# Shaping a minibinder against an Aha1-like domain

The target is an Activator of Hsp90 ATPase homologue 1/2-like C-terminal domain-containing protein from unclassified Elusimicrobiota.

Target sequence: MAHRRPPAADIRFAAFVKAKPEDVYRSLTSARELCVWWLDRAETDARNTGRVRMVWPARKATKDARRQRGQEVSGVFVDLDPGRKVAWMLDEGSRAEGVPPLVSLFIEKAPRGSQVTLIHAGFPGAASKAKLRDRYRQSWEDCVAKLKLYLDQGKLCKEDVLTLADVELLRRAGRRR

Starting minibinder, 74 residues: MKNLTENQKKVVKKLKEYVDDEEAGFSEAQKKSAYKTIKALIVLFQENPGLEFTDEQIELFKDQLDAHKEYIKK

Predicted complex (target, then binder):
């Protein structure tokens, strides 16, 4: 096969969370709860084809980056499966050119909690799009990290960009108390 | 579906044909999930008559359906 169509570059993050599947599902679909751990404002109609609107907090400036405005994204929920799957399809105007519209979070029951997997698949593999993929990759890792921090420890960190490694470090540093 | 443009009809047709293609390898449960996703796309099209997919965007959407299906338990 001399010329195989390349697979799209996928964004995938998985984390174990100390919450039962139903609580993970609610954390991802309740507008009020989304605003506790992740968003500045949210409107959700948690049914298939129901509208979703998500507004992120503005991000702090760093020495290497200017302060970023909070993003606003809208779309519809798709193929919801209570306790198993939350997904949405982003409106055209809510995503940069080349960003695929479908984002899914899969929830699987596990001992003492749930395994959560976020998929944002189908990014173009071209090198000219690498920075775009990396920005979304950072944003989705931040999402999963914040969800894990919230569900595992009841802690919030909405104003910073987190990695999953950051959440592990925070767990270790605060555990003796 | 009613009130779709010609591009939108083409997109929906191509996605359904892909999901139905035996070589794509969707199980019954994976097809059901993909059809629900395509239905939501139809809703977005109906709300946005000017929204069009290029051929590249159609292929990226197929890639999305493909990647997401592996997480459908059945």

The site spans several target strands and their neighbouring loops. It offers nonpolar side chains, including V78, M89, L102, F106 and I119, alongside polar ones such as D79 and S104. The binder meets it mainly with helices 2 and 3.

Nothing here is measured; every structure and outcome is predicted. Each candidate is made from the current lead, initially the starting design, and compared with it. All mutations are in the binder.

## 1. S33K and L44W

Does this candidate match, exceed or fall short of the current lead's binding? It is predicted to fall far short.

On helix 2, S33 hydrogen-bonds to target D79, which lysine only grazes. W44 keeps leucine's contacts with target V76 and M89 and adds L90 and D91, but the binder shifts and loses contacts elsewhere, including the salt bridge from its E47 to target R51. The added bulk may unseat the helix.

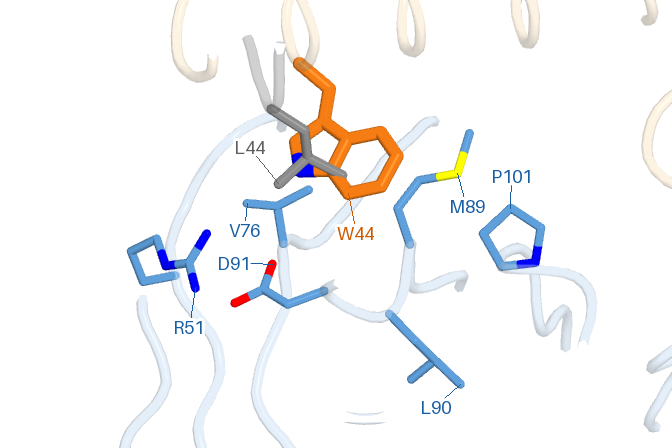
L44W, with the old side chain gray, the new one orange, and target residues including V76, M89, L90 and D91 blue. Each close-up shows one of several predicted models, with close polar atoms joined by dashes; the discussion ignores those that don't recur across predictions.

## 2. A29E, E52P and A67S

Do these mutations make binding tighter or looser? Much looser, according to the prediction.

Position 29 in helix 2 and position 52 in a loop have no stable target contact before or after. On helix 3, A67 skims target D10, R12 and A121, while serine skims only D10 and A121. Binder Q64 trades packing against target A121 for P101. These small changes do not explain so large a drop.

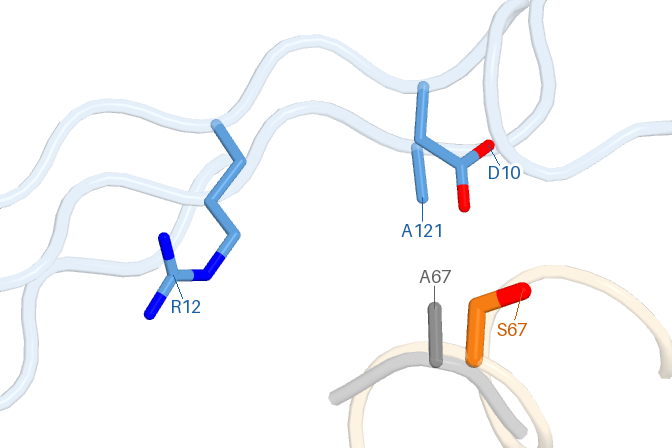
A67S beside target D10, R12 and A121.

## 3. S33Q and Y71W

What happens to binding with S33Q and Y71W? It is predicted to become far weaker.

Q33 keeps the hydrogen bond to target D79 and adds one to K85. On helix 3, Y71 rests against target F106, T117 and I119; tryptophan gives up I119 and reaches E108. Binder L44 also loses target V76, and binder I72 loses target F106. The larger ring may fit poorly, though either mutation could be responsible.

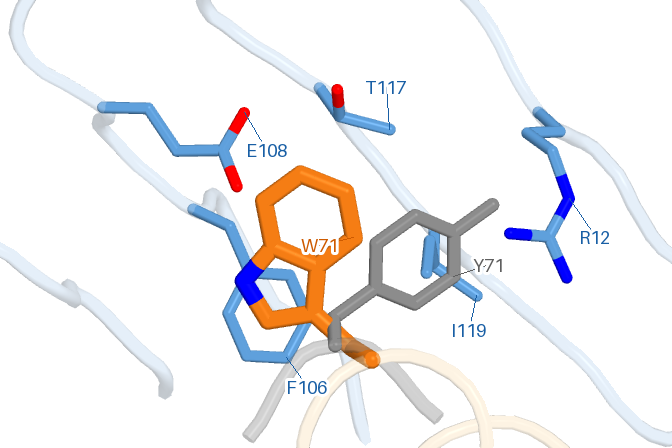
Y71W with target R12, F106, E108, T117 and I119.

## 4. F53M

Does F53M make the binder less effective? No, it is predicted to bind about equally well.

Neither side chain at this loop position makes a lasting contact with the target, which fits the neutral result. The starting design remains the current lead.

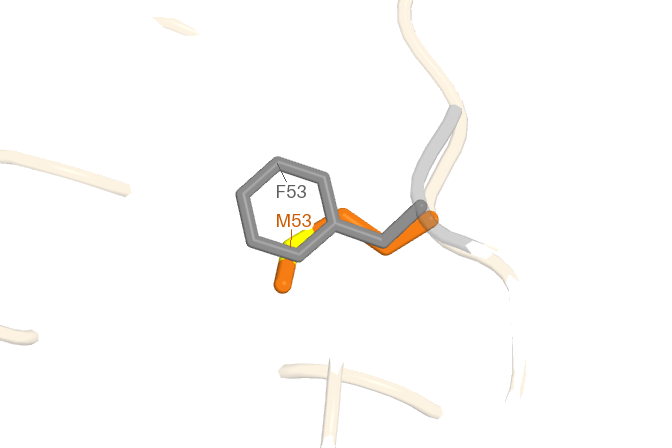
F53M, with no target residue near enough to draw.

## 5. Q64R

Does the Q64R candidate lose affinity? Yes, predicted affinity falls sharply.

Q64 on helix 3 nestles against target P100, L102 and A121 and hydrogen-bonds to the backbones of the last two. With arginine, the binder cannot be placed reliably, so the new contacts are unknown. Glutamine's neutral amide can both donate and accept hydrogen bonds, and probably suits this spot better than a longer, charged group.

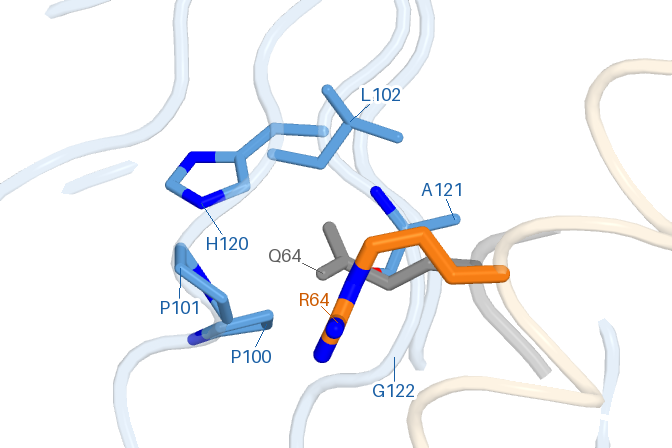
Q64R near target P100, L102 and A121.

## 6. L60D, D63E and E70D

Is this a stronger binder, a weaker one, or no different? It is computed to be far weaker.

All three positions lie on helix 3. In the current lead, L60 touches target P124, D63 touches target A8, and E70 forms a salt bridge with target R12. The candidate has no dependable bound arrangement. Putting a charge against nonpolar proline is one plausible cost, but it is not tested alone.

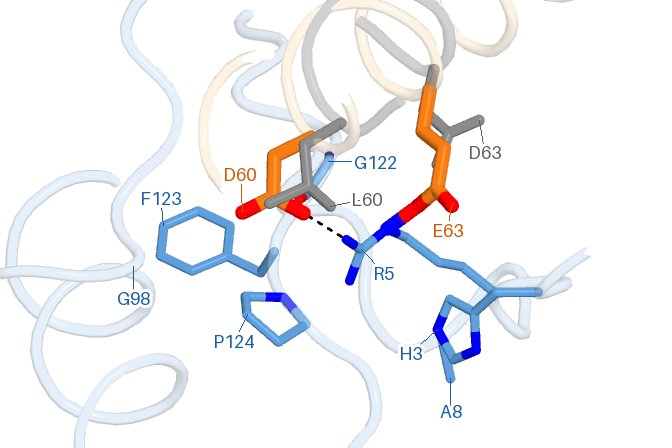
L60D and D63E with target residues including A8, G122 and P124.

## 7. L60K, D63I and H68L

Does this candidate retain the current lead's binding, surpass it or fall below it? Its predicted binding falls below.

K60 and I63 give up the packing against target P124 and A8, leaving only glancing contacts. Further along helix 3, H68 touches target L102, V103, S104 and I119 and hydrogen-bonds to S104. Leucine cannot form that bond and rests only on target F106. Each mutation thins the interface, so the cost may be shared.

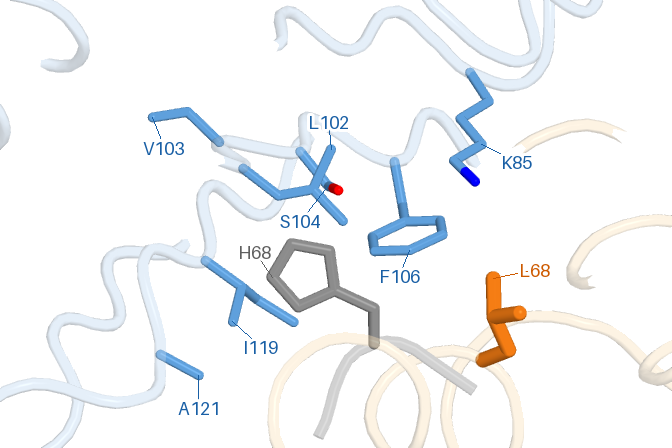
H68L with target residues including L102, S104, F106 and I119.

## 8. T54N and Y71M

With T54N and Y71M, does the binder hold the target more tightly or more loosely? More tightly, by prediction, and this candidate becomes the current lead.

Loop position 54 has no steady partner either way. M71 keeps tyrosine's contacts with target F106, T117 and I119. Binder T37 gains target V78 and binder L60 gains target G122, while binder I72 loses target F106. Flexible methionine may settle into the largely nonpolar patch better than a rigid ring, although T54N could also contribute.

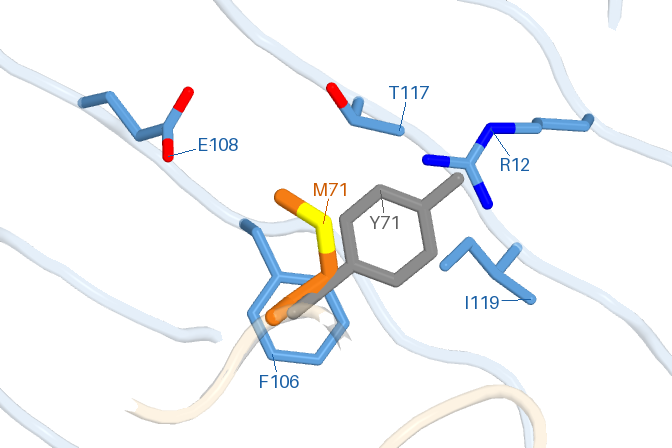
Y71M with target residues including F106, T117 and I119.

## 9. T37I, E47K and H68Y

How does binding respond to these three mutations? It is predicted to improve, and all three are carried forward.

On helix 2, I37 meets target V78 and L102 as threonine does, but with a fully nonpolar side chain. Y68 exchanges histidine's hydrogen bond to target S104 for one to D79, and lies against D79, K85, L102, S104 and F106. A ring with a polar tip seems suited to this mixed surface.

E47K replaces a salt bridge to target R51 with a pairing of like charges, though it also removes such a pairing with target D91. It may simply be tolerated; the three effects cannot be separated.

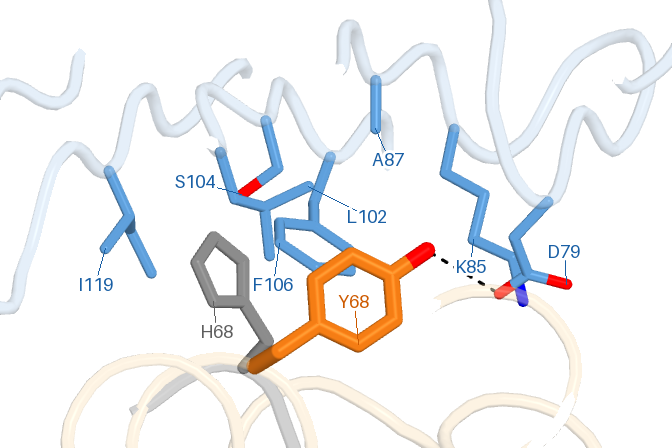
H68Y with target residues including D79, K85, L102, S104 and F106.

## 10. S33Y, A40D and I72Q

Do these mutations leave the binder less effective? Yes, its predicted binding is much poorer.

A40 on helix 2 sits against target V78 and M89. Aspartate keeps only V78 and brings a charge to a nonpolar surface, which is probably costly. Y33 hydrogen-bonds to target K85 instead of D79, and Q72, in the terminal loop, loses isoleucine's contact with target K85. The binder shifts, and its I37 leaves target V78.

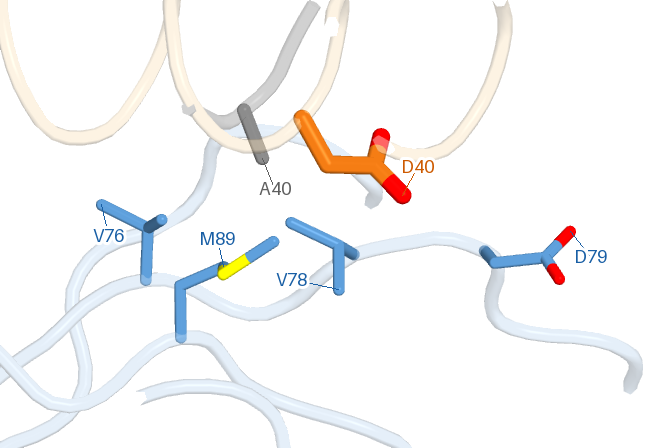
A40D with target V76, V78, D79 and M89.

## 11. F53M

Does F53M cost the current lead any affinity? No, predicted affinity rises, and the mutation is kept.

F53 has no stable partner, whereas M53 now reaches target V99. Binder Q57 also gains V99 and a hydrogen bond to the backbone of target G98, and binder L41 regains target M89. Some packing against target R4, P100 and P101 is lost. The same mutation is neutral in candidate 4, so its benefit appears to depend on the mutations adopted since.

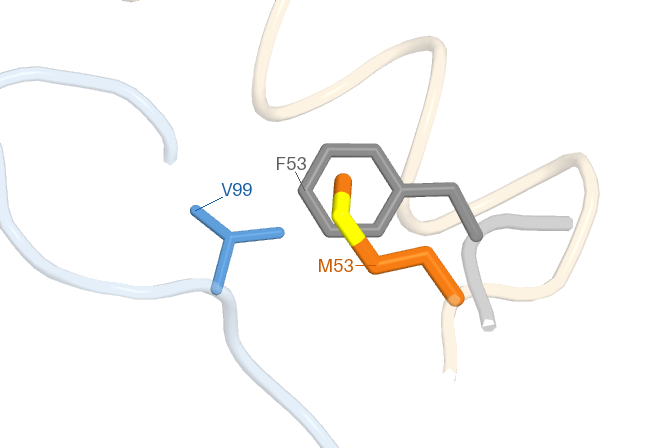
F53M beside target V99.

## 12. K36R, L51I and Q64R

Where does this candidate belong: stronger, weaker or unchanged? It is predicted to be a weaker binder.

R36 on helix 2 preserves lysine's salt bridge to target D79, and loop residue I51 loses only faint contacts. R64 forms a salt bridge with target E97 and bonds to the backbones of P100, A121 and G122, but abandons glutamine's hold on L102. Binder E59 also loses its salt bridge to target R4. The new polar contacts apparently fail to repay these losses.

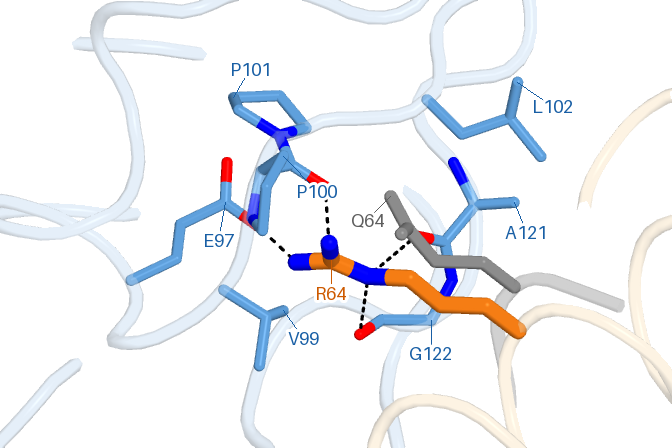
Q64R with target residues including E97, P100, L102, A121 and G122.

## 13. A40I, Q64D and I72F

Does this candidate equal, beat or trail the current lead? It trails far behind in predicted binding.

No trustworthy placement emerges, so explanations are tentative. Isoleucine may crowd the space where A40 meets target V78 and M89. Aspartate is charged and may be too short to reproduce Q64's bonds to the backbones of target P100 and L102. Binder I72 only brushes target D79 and K85, leaving little contact to lose.

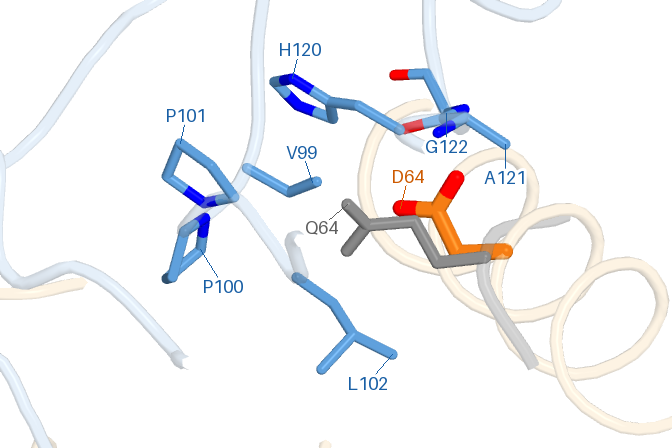
Q64D, laid onto the earlier design's pose, with target residues including P100, L102 and A121.

## 14. K47I, Q64L and I72W

Is binding tighter or looser with these mutations? It is expected to be far looser.

I47 now rests against target R51, while W72, like isoleucine, makes only passing contact. L64 still touches target L102, but its side chain cannot make glutamine's hydrogen bonds to the target backbone. Binder M53 and Q57 also release the target loop at G98 and V99. This again suggests a need for the amide at position 64, without isolating it.

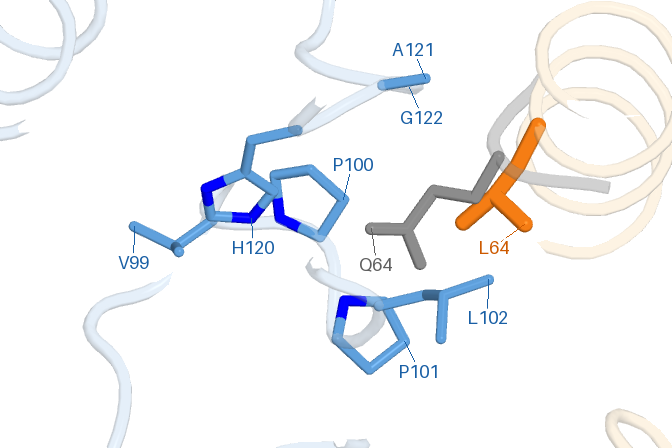
Q64L with target residues including V99, P100, L102 and A121.

## 15. E59R, L60F and I72L

What do E59R, L60F and I72L do to binding? Very little; predicted binding is roughly unchanged, and the current lead stays.

On helix 3, R59 loses glutamate's salt bridge to target R4. F60 keeps leucine's contacts with target G122 and P124 and adds V99, while L72 settles against target K85. Binder M53, however, loses target V99, and binder Q57 loses its bond to target G98. The gains and losses may cancel.

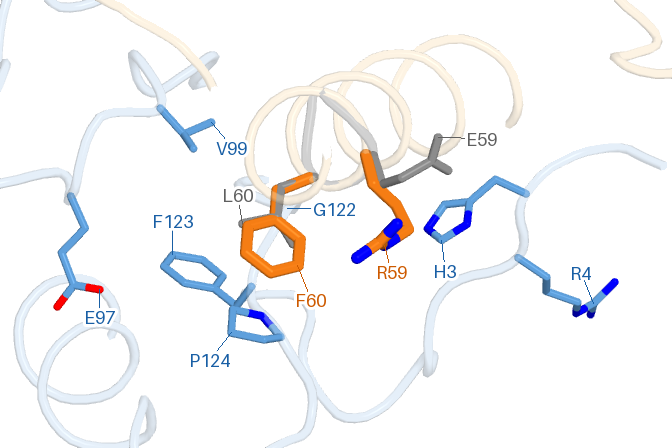
L60F and E59R with target residues including R4, V99, G122 and P124.

## The resulting design

Candidate 11 is the best overall, with predicted binding far better than that of the starting design. It carries T37I, E47K, F53M, T54N, H68Y and Y71M, and its interface is modelled with confidence.

Final sequence: MKNLTENQKKVVKKLKEYVDDEEAGFSEAQKKSAYKIIKALIVLFQKNPGLEMNDEQIELFKDQLDAYKEMIKK

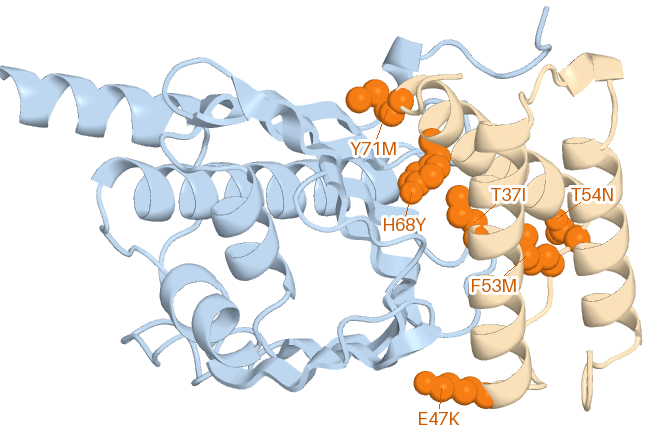
The whole final complex, with the target pale blue, the binder pale orange and the side chains that differ from the start as orange spheres.

## What this target wants from a binder

On helix 2, the predictions favor a nonpolar face, made of I37, A40, L41 and L44, over target V78, M89 and L102. Beside it, binder S33 and K36 engage target D79.

On helix 3, they favor glutamine at 64, bonded to the target backbone around L102. Every candidate replacing it fares worse, though only arginine is tested alone. They also favor tyrosine at 68, spanning target D79 to F106, and methionine at 71, over target F106, T117 and I119, although both arrive with other mutations. Position 60 seems to suit a nonpolar residue against target P124, and the binder's acidic E59, D63 and D66 pair with target R4. In the binder's loop, methionine at 53 helps when it can reach target V99.

The predictions discourage larger residues at 33, charge or bulk at 40, tryptophan at 44 or 71, charge at 60 and leucine at 68. These warnings all come from combined mutations, so they are less certain than the case for keeping Q64.